The starting design is a 64-residue minibinder that lays two helices and an acidic tail against the regulatory protein RecX from Oceanospirillaceae. All structures and binding effects described here come from computation, not experiment.

Target sequence: MLETLGEVKGAAVRLLARREHSRMELEQKIGARVAPELLAQALDALEAGGYLSDARFAAAYLRNKAAQGFGPMRIRGDMGRKGIGAELWQQSLEAEGIDWFEQARDLARRRFGAVTQEDRKHYAKCMRYLLGRGYNLDQARYALQQTDDE

Starting binder sequence: MRRRRRATREQRRRLREARLELAPLLPLMAINDTPEVQRAIRNQMARIREIKREAGYGWDDDDD

Co-folded model of the target and the binder:
Amino acid sequence: MLETLGEVKGAAVRLLARREHSRMELEQKIGARVAPELLAQALDALEAGGYLSDARFAAAYLRNKAAQGFGPMRIRGDMGRKGIGAELWQQSLEAEGIDWFEQARDLARRRFGAVTQEDRKHYAKCMRYLLGRGYNLDQARYALQQTDDE
Amino acid sequence: MRRRRRATREQRRRLREARLELAPLLPLMAINDTPEVQRAIRNQMARIREIKREAGYGWDDDDD
């Protein structure tokens, strides 16, 4: 269906105008409509022209998902499925500067309020929620701690 | 936590304007993707993304 370099570049740029995309995301969204060699040529040109950047995608994705309350283990896994490797993950962490311990704590306080370890079933439920959001055990324990200021 | 706000009439107008400014640049990119064309396209892309962010559009929301 898409047969020229200009057609493929145009389709990709219209997607990129909506938000950042990874190269792999564009391959998945457009690939059924275009020969693989032509798609690769178009995406290489878009990278060279500064329209497409996995680095910009990673930073934007991390920022967006962290704002939704997702933790680093889940976001990292999701980025991997979009073609983002360890180097760009680390770069996105440095660029965004997220304190995952405080992120988990803010989420827990908004979702559950004060949680006591004496209510073991409720504490376990809250812990499972945070682990499911992609926080690790240390972050989840910190999130459910009570402090003197509370 | 409240649901995402819907875009205002003014925000939707700004999005339409940015898209209208982007559309004619795509044929120019296809013919000759000069650094000037590249900057113009990237500027409009950034403008669209910023308006969507301010209006509370989600990561995959359409911006009709």

On binder helix 1, L26 and M29 cover target V13. Loop residue D33 joins Q38, I41 and R42 of helix 2 around target Y51. Further along, M45 and I48 meet target A17, and R49 pairs with target E20. In the tail, W59 rests against target R19, F57, A60, Y61 and N64, while D60 and D62 form salt bridges with target R19 and R18, respectively.

## Candidate 1: I41F

Applied to this binder, I41F is predicted to be detrimental to binding. In helix 2, isoleucine touches target Y51, and phenylalanine also reaches target V13 and L16. However, binder L26, R42 and I48 each lose packing, suggesting that the ring displaces its neighbours. The starting design remains the current lead.

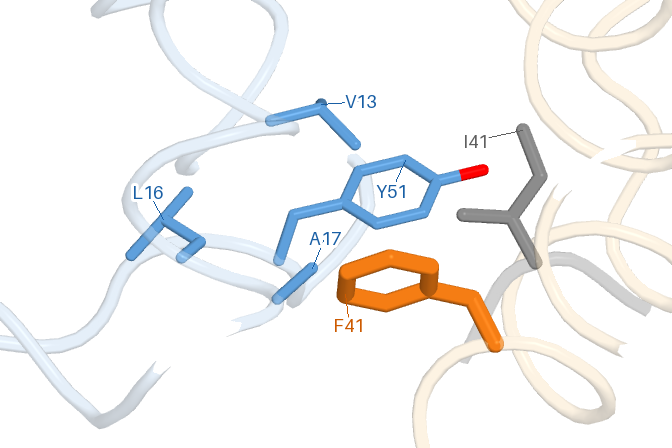
I41F near target V13, L16, A17 and Y51, with the old side chain gray, the new one orange and target residues blue. Throughout, dashed lines are the polar contacts of just the one model drawn; the text counts only contacts that most of the models share.

## Candidate 2: Q38N, R49N, W59E

The Q38N, R49N, W59E variant has weaker predicted binding than the current lead. N38 hydrogen-bonds to target Y51, but the short N49 gives up the salt bridge to target E20, and E59 loses most of tryptophan's packing. The pose shifts, and either loss could contribute.

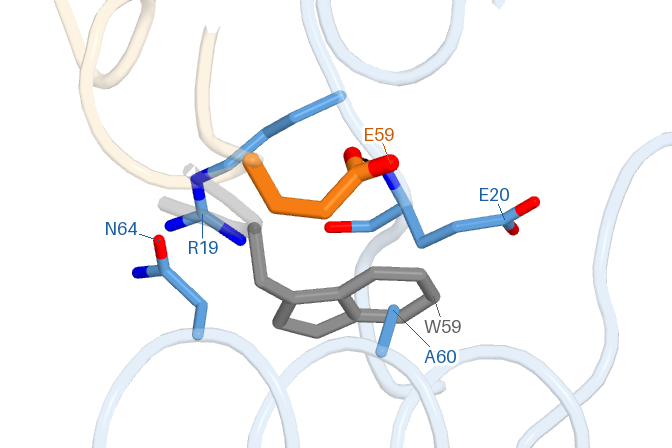
W59E near target R19, E20, A60 and N64, with the old binder laid onto the new pose.

## Candidate 3: L26T, W59E, D60L

With L26T, W59E and D60L, modelled target engagement is greatly reduced. In a shifted pose, L60 takes over much of tryptophan's site but sacrifices the salt bridge to target R19, while E59 pairs with target R63. T26 loses target R14, and binder M29 and D33 leave target Y51. Refilling the tail's site apparently cannot offset these losses.

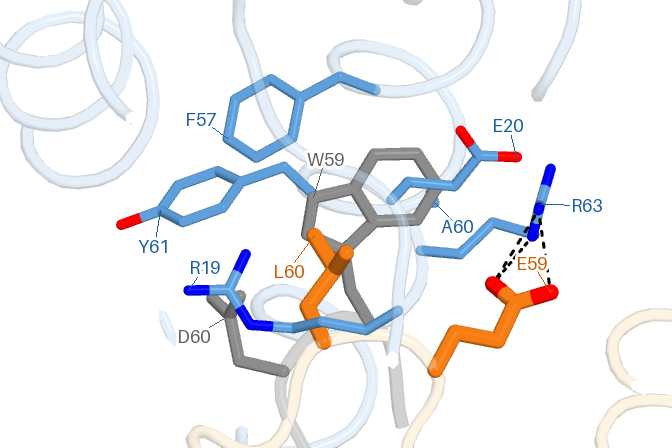
W59E and D60L near target R19, E20, F57, A60, Y61 and R63, with the old binder laid onto the new pose.

## Candidate 4: L26D, D33L, D62N

The binder is altered by L26D, D33L and D62N, and its predicted grip loosens sharply. The variant cannot be placed reliably, so its contacts are unknown. Plausible costs include a charge beside hydrophobic target V13, a lost hydrogen bond to target Y51 and a lost salt bridge to target R18.

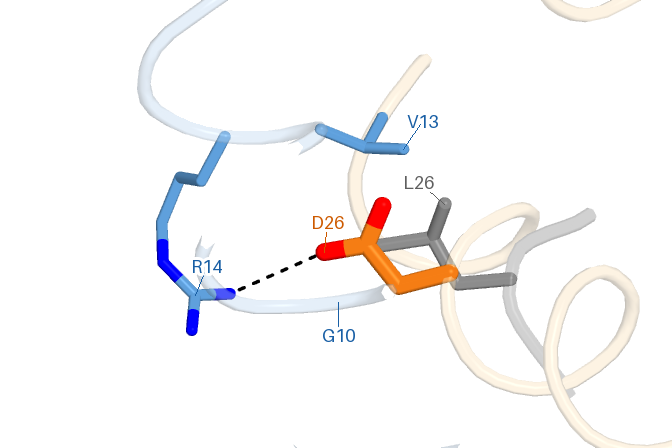
L26D with target G10, V13 and R14.

## Candidate 5: M29Q, A30K, W59F

Modelling suggests that M29Q, A30K and W59F together strongly hinder recognition. F59 keeps tryptophan's packing partners, so the trouble may lie in helix 1. There, polar Q29 only grazes the surface methionine covers, K30 sits near the like charge of target R14, and L26 loses target V13.

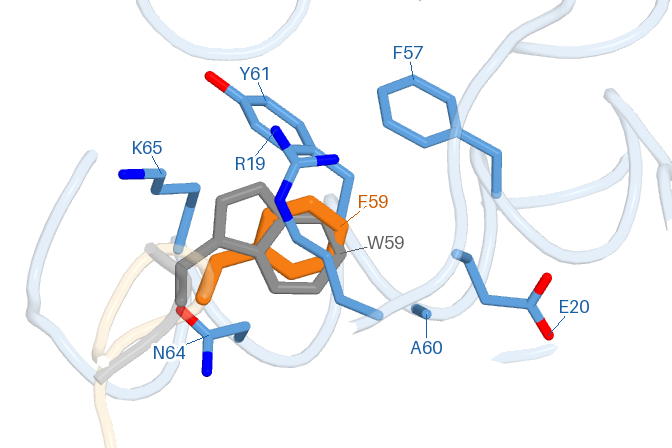
W59F near target R19, E20, F57, A60, Y61, N64 and K65.

## Candidate 6: I41Y

I41Y in helix 2 is computed to disfavor binding. Tyrosine still meets target Y51, but binder L26, M29 and R42 each lose packing. As with phenylalanine, an aromatic ring seems too bulky for a position that isoleucine fits.

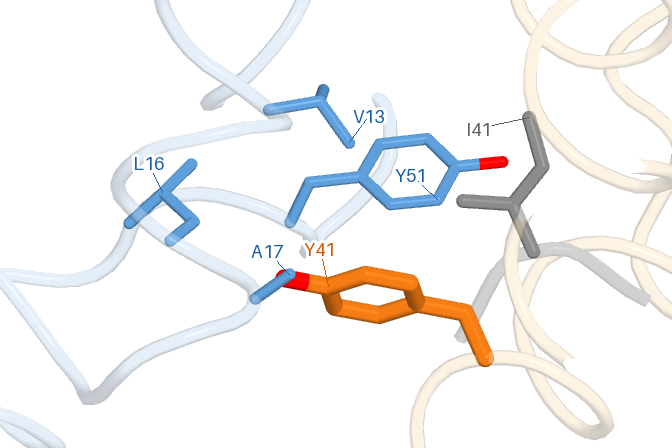
I41Y near target V13, L16, A17 and Y51.

## Candidate 7: Q38I

Q38I is predicted to be roughly neutral for binding. Isoleucine keeps glutamine's contact with target Y51 and drops the one with target G49, so this helix 2 position appears not to require an amide. The mutation is not carried forward.

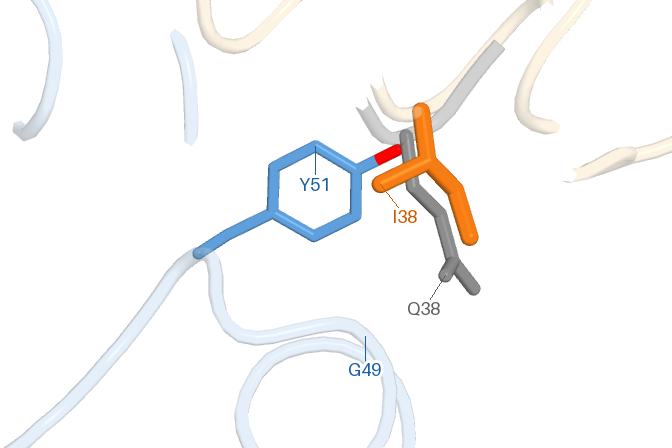
Q38I near target G49 and Y51.

## Candidate 8: M1E, Q38R, W59E

For the M1E, Q38R, W59E variant, computed binding is far weaker than the current lead's. Position 1 makes no lasting contact either way, and R38 adds a hydrogen bond to the backbone of target G49. E59 pairs with target R63 but abandons the aromatic target residues F57 and Y61, and D62 loses its salt bridge. The tail is the likely source of the decline.

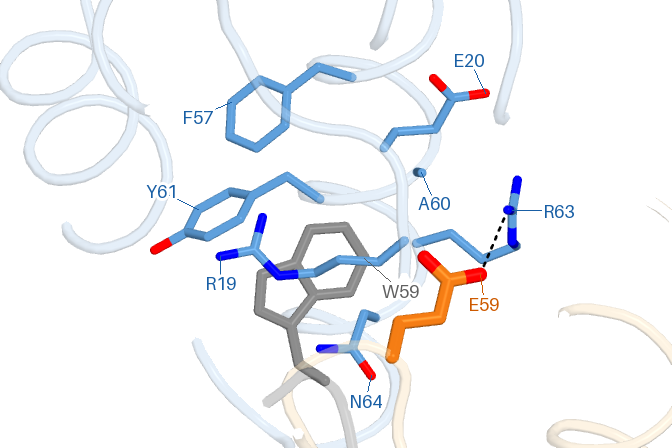
W59E near target R19, E20, F57, A60, Y61, R63 and N64.

## Candidate 9: M1E, L28A, W59E

Combining M1E, L28A and W59E greatly reduces predicted engagement. Positions 1 and 28 have little or no target contact before or after. E59 holds only target R19, and D33 stops packing against target Y51. A small charged side chain again seems a poor substitute for tryptophan's broad ring.

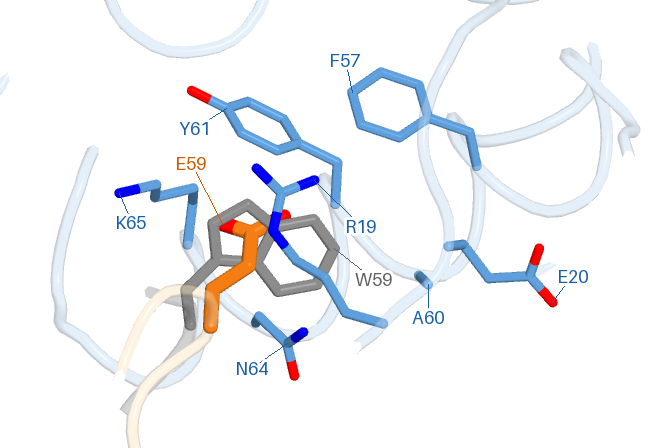
W59E near target R19, E20, F57, A60, Y61, N64 and K65.

## Candidate 10: M29L, D33N, M45V

After M29L, D33N and M45V, the binder's modelled grip is much looser. L29 loses target V13 and Y51, N33 loses the hydrogen bond to that tyrosine, and V45 no longer reaches target L16. Binder Q38 also leaves the tyrosine, whose uncovering may explain much of the cost.

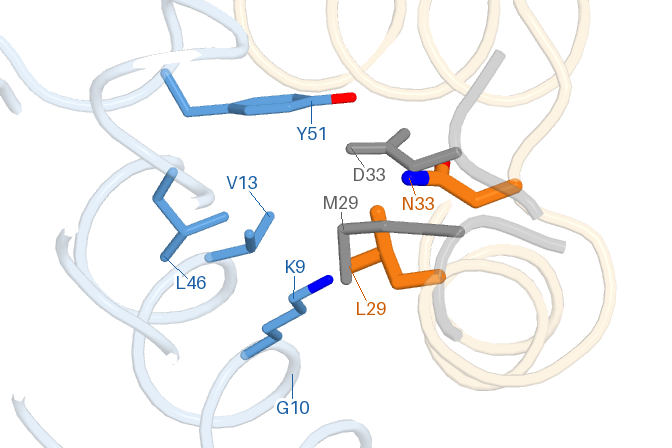
M29L and D33N near target K9, G10, V13, L46 and Y51.

## Candidate 11: E17R

The model suggests that E17R enhances recognition. Neither side chain at this helix 1 position touches the target steadily, so the contacts do not explain the gain. This variant becomes the current lead.

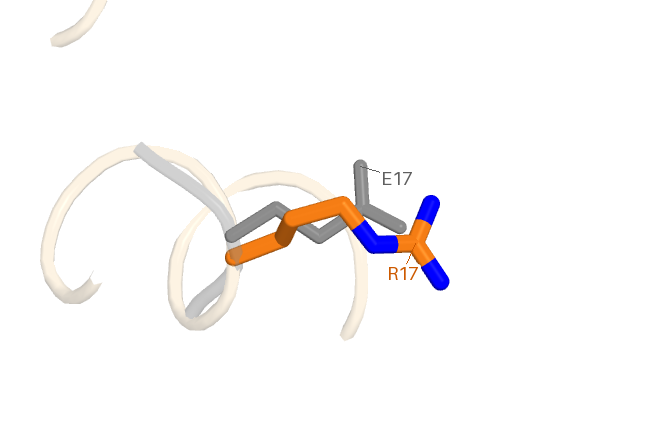
E17R, with the old binder laid onto the new pose and no target residue close enough to draw.

## Candidate 12: R19K, L22Q, D33R

Together, binder mutations R19K, L22Q and D33R are expected to strongly disfavor binding. K19 escapes a close approach to positive target R18, and position 22 still only brushes target A17. R33 loses aspartate's hold on target Y51, and the pose shifts, rearranging the contacts of helix 1. These disruptions may outweigh any relief of repulsion.

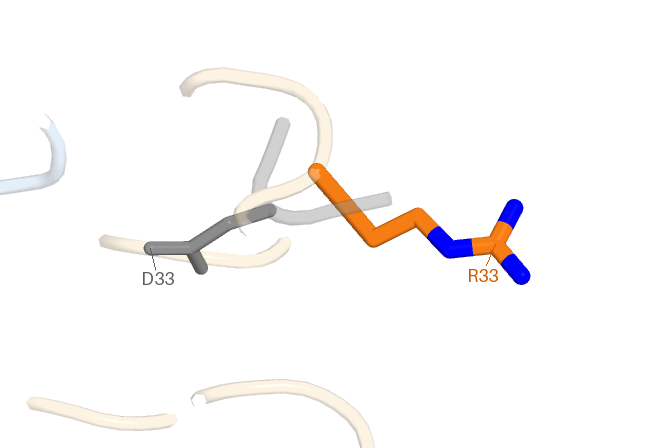
D33R, with the old binder laid onto the new pose and no target residue close enough to draw.

## Candidate 13: Q38R, R42L, I51L

Applied to helix 2, Q38R, R42L and I51L are predicted to benefit binding. R38 keeps glutamine's packing and adds a hydrogen bond to the backbone of target G49. L42 replaces arginine against target Y51 with a nonpolar surface suited to the ring, while position 51 stays off the interface. No single mutation can be credited, and all three join E17R in the current lead.

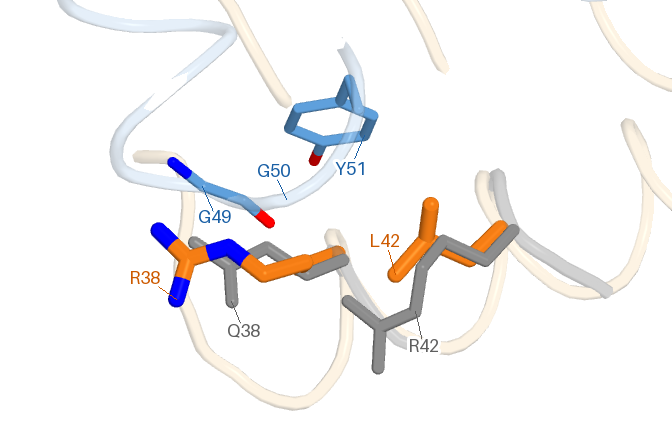
Q38R and R42L near target G49, G50 and Y51.

## Candidate 14: D33Q, K52L, D63V

The D33Q, K52L, D63V variant has predicted binding on par with the current lead. Q33 lets go of target Y51. L52 and V63 lie against target R18 without the former hydrogen bond and salt bridge, and D60 loses its own salt bridge. New packing of M45 against target V13 and Y51, plus a hydrogen bond from G58 to target R18, may compensate. The mutations are not kept.

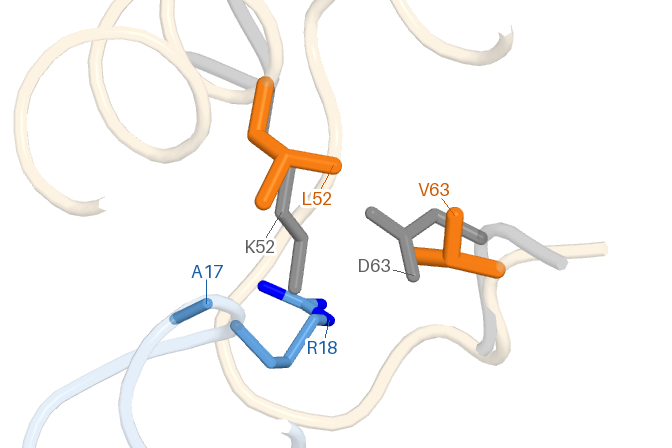
K52L and D63V near target A17 and R18.

## Candidate 15: R38Y, R49E, W59T

With R38Y, R49E and W59T, computed engagement falls far below the current lead's. No dependable structure emerges. Judging from the lead, E49 would face the like charge of target E20, T59 would leave much of tryptophan's site empty, and Y38 might forfeit the hydrogen bond to target G49.

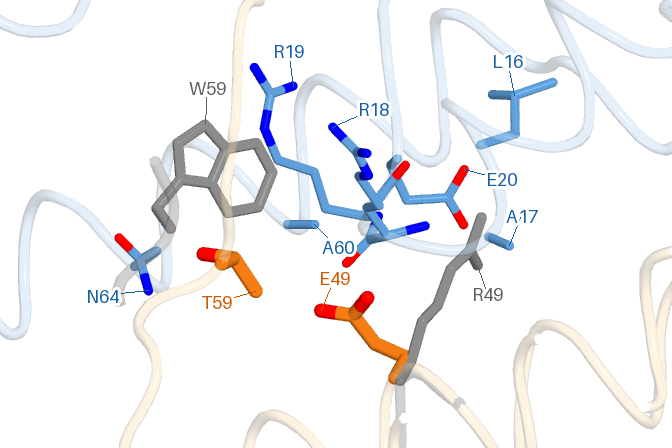
W59T and R49E near target L16, A17, R18, R19, E20, A60 and N64, with the variant laid onto the earlier design's pose.

## Candidate 16: M45I, K52R, D62E

The binder receives M45I, K52R and D62E, and its predicted grip tightens. In helix 2, I45 keeps target A17 but loses target L16, and R52 holds target R18 as lysine does. Tail position 62 only skims that arginine before and after. The contacts offer no clear reason for the gain. All three mutations enter the current lead.

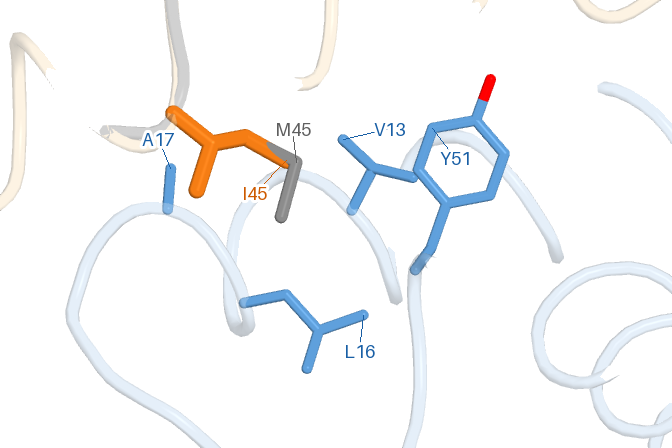
M45I near target V13, L16, A17 and Y51.

## Candidate 17: L22K, A23L, L26I

Modelling suggests that L22K, A23L and L26I in helix 1 severely hinder recognition. K22 loses leucine's faint contacts, and position 23 remains marginal. I26 keeps target V13 but leaves target G10 and R14, while binder D33 and R38 lose their hydrogen bonds. Reshaping this helix face may disturb the neighbouring patch, and the current lead stands.

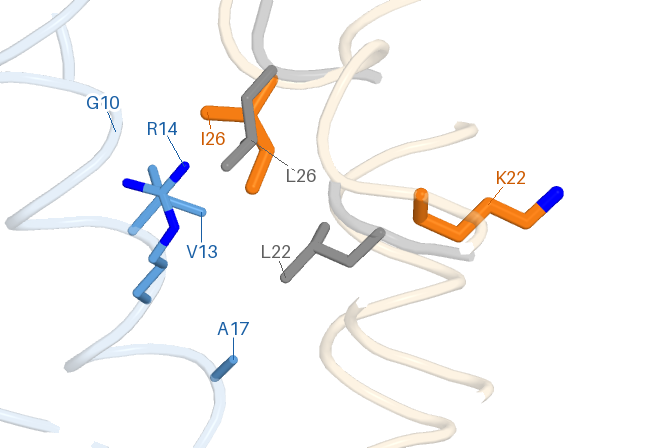
L26I and L22K near target G10, V13, R14 and A17.

## The final design and what the target favors

The best design is candidate 16, which carries E17R, Q38R, R42L, M45I, I51L, K52R and D62E. Its predicted binding is far better than that of the start, and its interface is modelled with confidence.

Final binder sequence: MRRRRRATREQRRRLRRARLELAPLLPLMAINDTPEVRRAILNQIARIRELRREAGYGWDDEDD

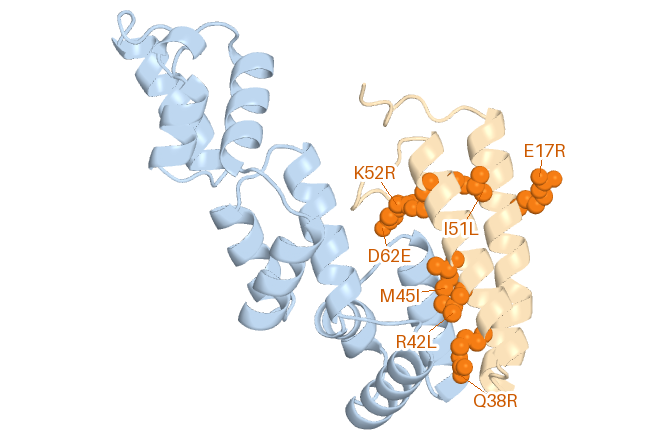
The final complex, with the target pale blue, the binder pale orange and side chains that differ from the start as orange spheres.

The predictions favor aliphatic side chains across target V13, A17 and Y51, supplied by binder L26, M29, I41, L42, I45 and I48. Polar residues border this surface: R38 and R52 bond to the target backbone, R49 pairs with target E20, and D33 hydrogen-bonds to target Y51, although that bond can apparently be traded for other contacts. In the tail, they favor a large aromatic at 59 against target F57 and Y61, beside an acidic D60 that meets target R19 and K65. Arginine is also preferred to glutamate at binder position 17, away from the interface.

The clearest thing to avoid is an aromatic ring at binder position 41. Every candidate that replaces L26, M29, R49 or W59 also has weaker predicted binding, so these residues are worth keeping, though none is tested alone.